User: The target is barwin from barley: QQANDVRATYHYYRPAQNNWDLGAPAVSAYCATWDASKPLSWRSKYGWTAFCGPAGPRGQAACGKCLRVTNPATGAQITARIVDQCANGGLDLDWDTVFTKIDTNGIGYQQGHLNVNYQFVDCRD
The starting nanobody, numbered sequentially along its chain, is: QLQLVETGGGLVKPGGSLRLSCVVSGFDLYYFYMAWVRQAPGKELEWVSSIKVGMGRTYYEDSVKGRFTISTDNAKNTLYLQMSSLKPEDTAVYYCARSLYLTSIDGLDHWGQGTQVTVSS

A model of the two together, with the target as the first chain:
């Protein structure tokens, strides 16, 4: 499954500062119920994102899945793991591990979002 | 140019209520973390509450939970803080702010001039 021209806002999970703990009070990720006990190598393999559409599984079924996220304005790409839900109809990308990596020209920071394409991909776990 | 203008402060007795407003221009608050922070006389700036509309989430400092409610009217590009059950320790200048960080004052990149809230008998 995939989607183009999707709104991607940013969120500040601070994964490294929070020891990649999905259940940490400052993180409180939706997927923590099922994935908090995963080993560190799984939790830190990819940057984090919240996912809320428009194409793909919903709720628990989306947790732990991986997205290849592309900023079409620059061509920048990165793989991110779904750890959370959102309400913007698209993605809410972790700032440190995803958003800054594909907002290479800074326009996304200035606007508060990017328009991205995404594709579900094998996490290769 | 970015502008945030707070209003709604005033003098209120303990147990009373106030609603603070923050009109934002120069950016769409929907896409950003927005926060209320406060500074009591002689004290450091303290985070009070945050909202990220795109996440559908609100956050509160422990001492205000259940008493304060953060909200927005996105059509008017306005942020609100509904304060109830006010206590003397809530006395402060309250600032509306835009932030990178969810629950921290370290990420504030823009804020307004503030509005005084005084809770006194």
């Amino acid at each position: 499954q995939q989607a183009n021209d999707v709104r991607a806002t940013y969120h500040y999970y601070r994964p490294a500062q929070n020891n990649w703990d999905l259940g940490a009070p400052a993180v409180s990720a939706y997927c923590a119920t099922w994935d908090a006990s995963k080993p560190l190598s799984w939790r830190s393999k990819y940057g984090w994102t919240a996912f809320c559409g428009p194409a793909g599984p919903r709720g628990q079924a989306a947790c732990g899945k991986c997205l290849r996220v592309t900023n079409p304005a620059t061509g920048a790409q990165i793989t991110a793991r779904i750890v959370d839900q959102c309400a913007n109809g698209g993605l809410d990308l972790d700032w440190d591990t995803v958003f800054t990596k594909i907002d290479t020209n800074g326009i996304g920071y200035q606007q508060g979002h990017l328009n991205v394409n995404y594709q579900f991909v094998d996490c290769r776990d | 140019q970015l502008q945030l203008v707070e209003t709604g402060g005033g003098l209120v007795k303990p147990g009373g209520s106030l609603r603070l407003s923050c009109v934002v221009s120069g950016f769409d608050l929907y896409y950003f973390y927005m926060a209320w922070v406060r500074q009591a006389p002689g004290k450091e700036l303290e985070w009070v509450s945050s909202i990220k509309v795109g996440m559908g989430r609100t956050y509160y400092e422990d001492s205000v939970k259940g008493r304060f409610t953060i909200s927005t009217d996105n059509a008017k590009n306005t942020l609100y803080l509904q304060m109830s059950s006010l206590k003397p320790e809530d006395t402060a200048v309250y600032y509306c702010a835009r932030s990178l960080y969810l629950t921290s004052i370290d990420g504030l990149d823009h804020w307004g001039q503030g509005t005084q809230v005084t809770v006194s008998s």

Model: All structures and binding effects discussed here are computed predictions, not measurements.

User: Is the nanobody a worse binder after Leu100→Ile/Tyr101→Trp/Ser104→Tyr?

Model: No, it is predicted to bind equally poorly. These CDR3 mutations reshape one side chain and enlarge two, but neither version has a reliable pose, so contacts explain nothing. The starting design remains the parent sequence.

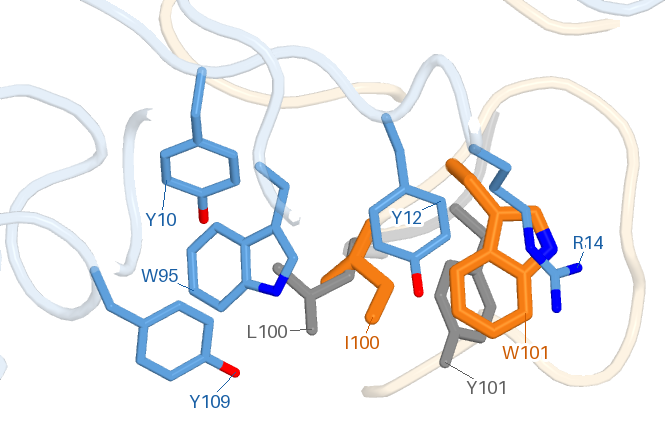
Tyr101→Trp/Leu100→Ile, with old side chains gray, new ones orange, and target residues including Tyr12 and Arg14 blue. Dashes in these pictures mark polar contacts in a single prediction; the discussion ignores those that don't recur across predictions.

User: True or false: with Tyr30→Ser/Gly54→Ser/Met55→Leu/Thr103→Leu, the nanobody no longer binds as well as the parent sequence.

Model: False; it is predicted to bind better, and becomes the parent sequence. A defined pose now emerges. In CDR2, Ser54 rests against target Thr9 and Asn88, forms backbone-to-backbone hydrogen bonds with Ala87 and Asn88, and hydrogen-bonds to Asp92. Binder Leu55 nestles against target His11, Cys86 and Asp92. Binder Ser30 and Leu103 make no lasting contact, so the CDR2 pair probably matters most, though it is not tested separately.

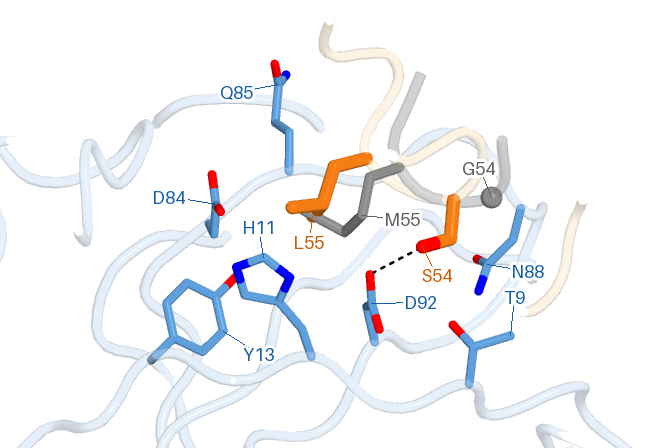
Met55→Leu/Gly54→Ser with target Thr9, His11, Asn88 and Asp92.

User: Claim: the Phe32→Asn/Lys52→Tyr/Leu55→Trp/Leu102→His variant and the parent sequence bind about equally. True or false?

Model: False; the variant is predicted to bind worse and is dropped. In the parent, Phe32 lies against target Gln111 and Gly112, Lys52 hydrogen-bonds to the target's Tyr10 backbone, and Leu55 and, faintly, Leu102 touch target His11. The variant has no dependable pose. Large aromatics may crowd CDR2, but any of the four mutations could contribute.

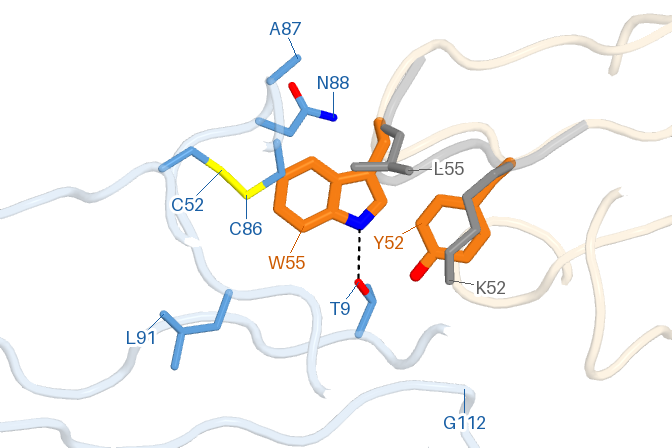
Leu55→Trp/Lys52→Tyr, with the old binder overlaid on the new pose, near target Thr9, Cys86 and Asn88.

User: Is it a worse binder after Asp28→Thr/Leu102→Pro/Asp109→Glu?

Model: Yes, slightly worse in the prediction, so the parent stays. Binder Asp28 and Asp109 have no persistent contacts to lose, and Leu102 only grazes target His11. The variant's pose is uncertain, leaving the small decline unexplained.

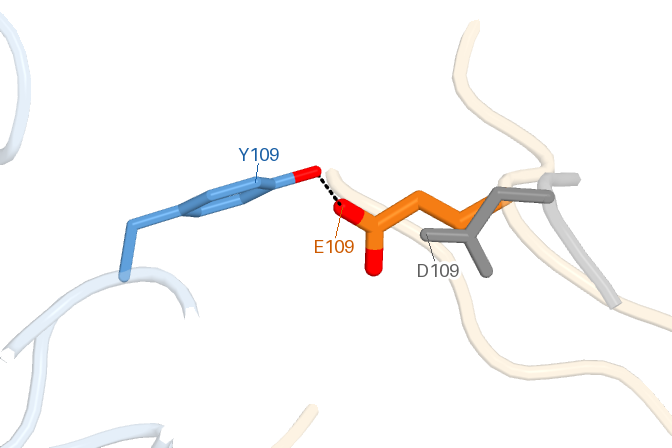
Asp109→Glu with target Tyr109.

User: True or false: with Leu102→Pro alone, it no longer binds as well as the parent sequence.

Model: False; it is expected to bind about as well, though its pose is uncertain. The leucine's light touch on target His11 seems to be worth little. The parent is unchanged.

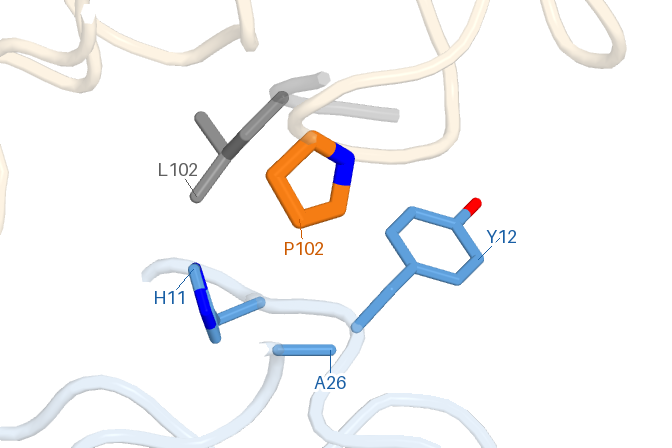
Leu102→Pro with target His11, Tyr12 and Ala26.

User: Claim: Asp28→Thr/Tyr33→Val/Ile105→Val leaves binding about equal. True or false?

Model: False; predicted binding is far better, and this becomes the parent sequence. In CDR1, the old Tyr33 lies against target His11 and Tyr12, hydrogen-bonding to His11 and the Tyr12 backbone. Val33 makes no stable contact, nor do binder positions 28 and 105 before or after. Binder Arg57 shifts its hydrogen bond from the backbone of target Ser28 to that of Gln85, and binder Phe32 leaves target Gln111. These contacts do not explain the gain. A smaller residue 33 might let neighboring loops settle, but no mutation is isolated.

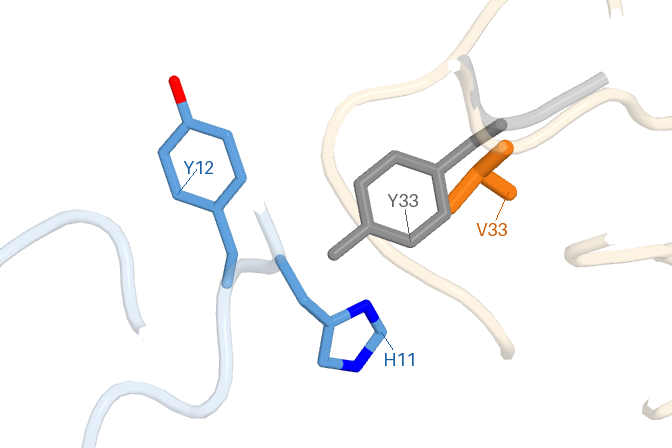
Tyr33→Val with target His11 and Tyr12.

User: Is this new parent a worse binder after Leu102→Pro?

Model: No, modelled binding is about the same, and the mutation is not kept. Proline gives up the leucine's contact with target His11, and binder Arg57 loses its bond to target Gln85. Binder Leu103 now reaches target Ala26, which may compensate.

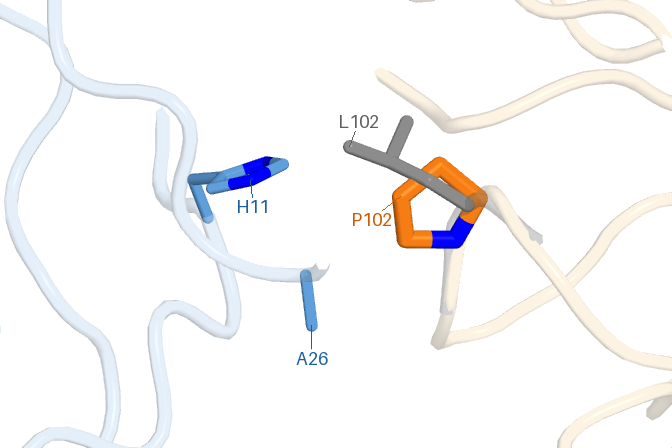
Leu102→Pro with target His11 and Ala26.

User: True or false: with Ser54→Asp/Leu100→Met/Leu108→Ile, it no longer binds as well as the parent sequence.

Model: True, it is predicted to bind far less well, and is discarded. Asp54 keeps the serine's backbone bonds and gains a salt bridge to target Arg7, but loses the hydrogen bond to target Asp92. Binder Met100 touches target Tyr12 as leucine does, and binder position 108 stays out of contact. Nearby contacts also shift: binder Phe32 leaves target Gly112, and binder Lys52 trades packing against target His11 for a salt bridge to Asp92. Replacing a hydroxyl with a negative charge near that target aspartate is a plausible cause, though not an isolated one.

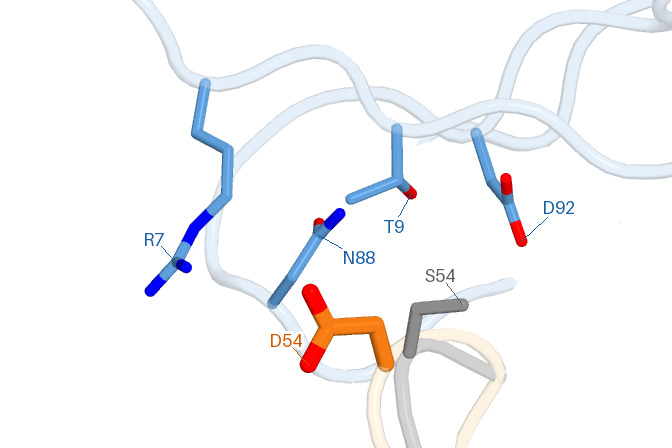
Ser54→Asp with target Arg7, Thr9, Asn88 and Asp92.

User: Claim: the Leu102→Pro/Ser104→Gly variant and the parent sequence bind about equally. True or false?

Model: False; the variant is computed to bind better and becomes the parent. Pro102 preserves the leucine's contact with target His11, binder Leu103 gains target Ala26, and binder Arg57 loses its bond to target Gln85. Since proline alone changes little, Gly104 appears to make the difference, although neither it nor the serine steadily touches barwin. Its flexibility may help CDR3 accommodate the rigid proline.

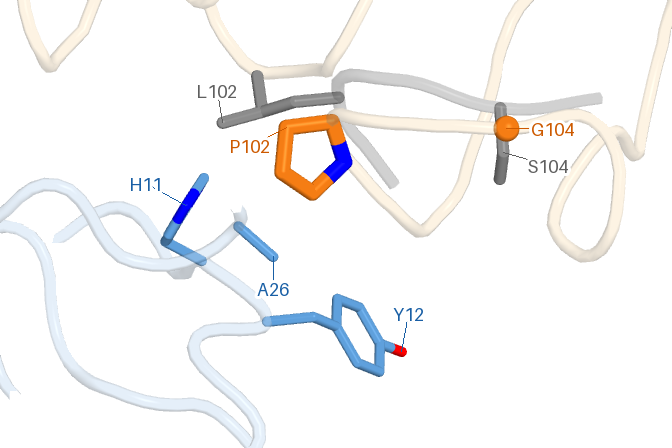
Leu102→Pro/Ser104→Gly with target His11, Tyr12 and Ala26.

User: Is it a worse binder after Ser54→Arg?

Model: Yes, predicted binding is far worse, so serine stays. Serine fits against target Thr9 and Asn88 while bonding to Ala87, Asn88 and Asp92, whereas arginine yields no reliable pose. Its charge could suit target Asp92, so its size is the likelier problem.

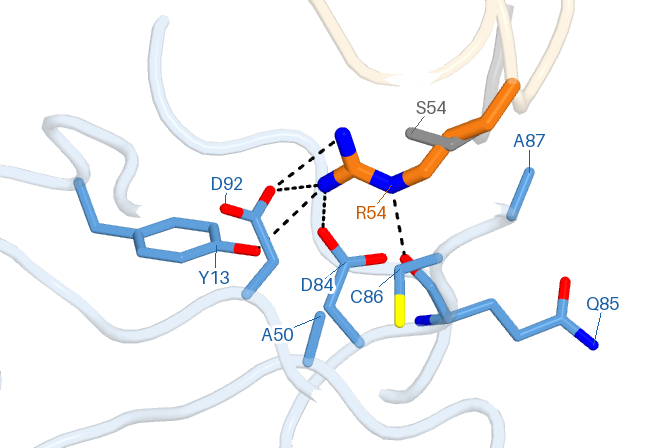
Ser54→Arg, with the old binder overlaid on the new pose, near target Asp84, Ala87 and Asp92.

User: True or false: with Thr28→Ile/Leu100→Met/Asp106→Glu, it no longer binds as well as the parent sequence.

Model: False; it is expected to bind about as well, and the parent stays. Binder position 28 remains out of contact, and Met100 takes over the leucine's contact with target Tyr12. Glu106, longer than the uninvolved aspartate, forms a salt bridge to target Arg14, and binder Arg57 leans on target Ser28. These additions bring no net gain, perhaps because pairing charges means stripping water from them. Methionine's apparent tolerance here also points to Asp54 as the earlier liability.

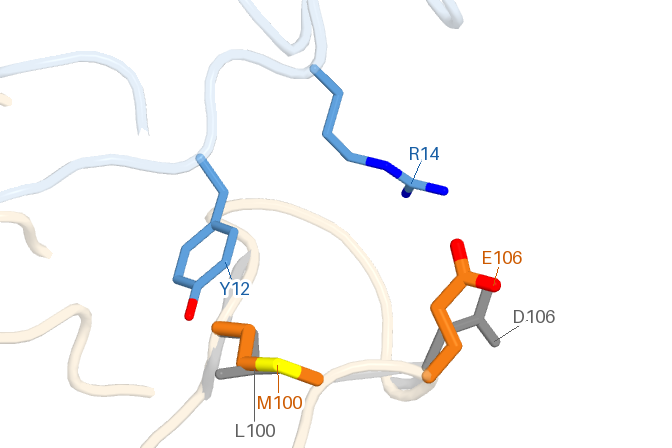
Leu100→Met/Asp106→Glu with target Tyr12 and Arg14.

User: Claim: Asp109→Glu leaves binding about equal. True or false?

Model: False; the variant is predicted to bind slightly better and becomes the parent sequence. The CDR3 aspartate has no regular partner, while glutamate, one carbon longer, just brushes target Tyr109. That reach may help a little in this background, though the earlier combination containing it shows no benefit.

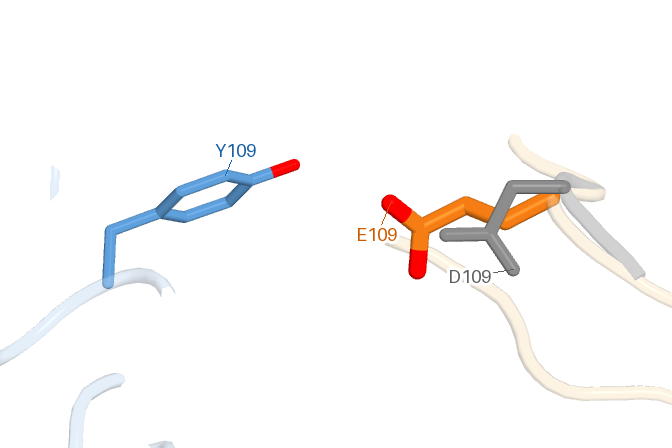
Asp109→Glu with target Tyr109.

User: True or false: with Lys52→Tyr/Glu109→Leu, it no longer binds as well as the parent sequence.

Model: True, modelled binding is far weaker, and neither mutation is kept. Lys52 lies along target His11, hydrogen-bonds to it and to the Tyr10 backbone, and forms a salt bridge with Asp92. Tyrosine keeps the Tyr10 bond and His11 packing, but loses the His11 bond and replaces the salt bridge with a hydrogen bond. Binder Ser54 also lets go of target Asn88, and binder Leu109 loses the glutamate's faint contact with target Tyr109. The CDR2 disruption probably dominates, though both mutations may contribute.

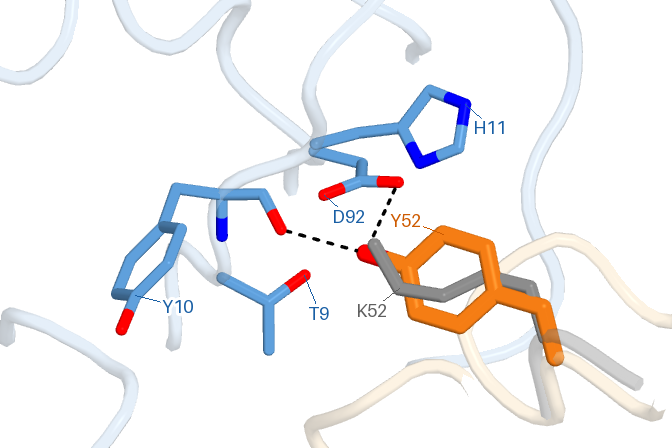
Lys52→Tyr with target Thr9, Tyr10, His11 and Asp92.

User: Is it a worse binder after Lys52→Arg?

Model: Yes, it is predicted to bind far worse, so lysine stays. Arginine retains the positive charge, yet no dependable pose remains. Its broad, flat tip may not fit where lysine's compact amine links target Tyr10, His11 and Asp92.

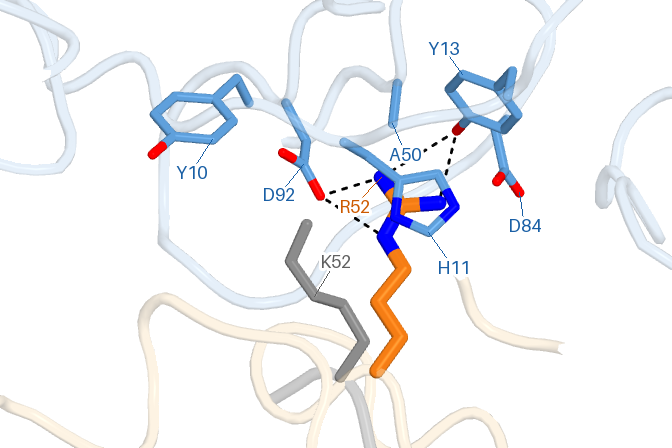
Lys52→Arg with target Tyr10, His11, Asp84 and Asp92.

User: Which design is best overall, and what does barwin want from a binder?

Model: The current parent, predicted to bind far better than the start, with a confidently modelled interface: QLQLVETGGGLVKPGGSLRLSCVVSGFTLSYFVMAWVRQAPGKELEWVSSIKVSLGRTYYEDSVKGRFTISTDNAKNTLYLQMSSLKPEDTAVYYCARSLYPLGVDGLEHWGQGTQVTVSS

It carries Asp28→Thr/Tyr30→Ser/Tyr33→Val/Gly54→Ser/Met55→Leu/Leu102→Pro/Thr103→Leu/Ser104→Gly/Ile105→Val/Asp109→Glu.

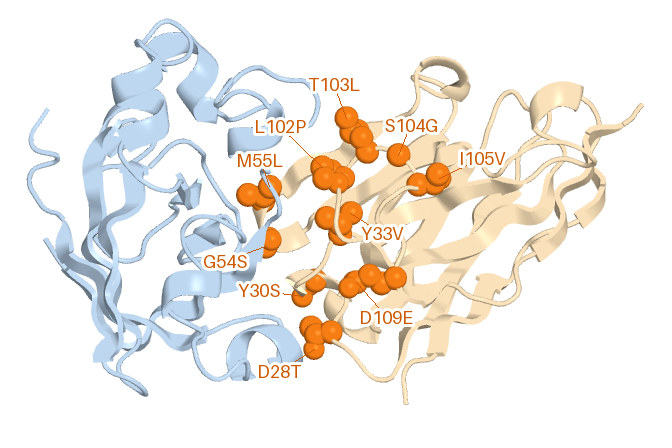
The whole complex, with barwin pale blue, the nanobody pale orange, and side chains that differ from the start as orange spheres.

The predictions favor a closely fitted CDR2: lysine at 52 for target Tyr10, His11 and Asp92, a small hydrogen-bonding serine at 54 for target Asn88 and Asp92, and leucine at 55 against target His11 and Cys86. Binder Arg57 adds a salt bridge to target Asp84.

In CDR1, aromatic Tyr31 and Phe32 cover the target's surface around Arg7 and Gly112. In CDR3, Leu100 and Tyr101 meet target Tyr12, Pro102 meets target His11, and Leu103 meets target Pro25 and Ala26. The predictions favor pairing that binder proline with Gly104, slightly favor Glu109, and favor Val33 together with Thr28 and Val105.

They argue against arginine at binder positions 52 and 54 and, less directly, tyrosine at 52 or aspartate at 54. An added salt bridge does not guarantee better predicted binding.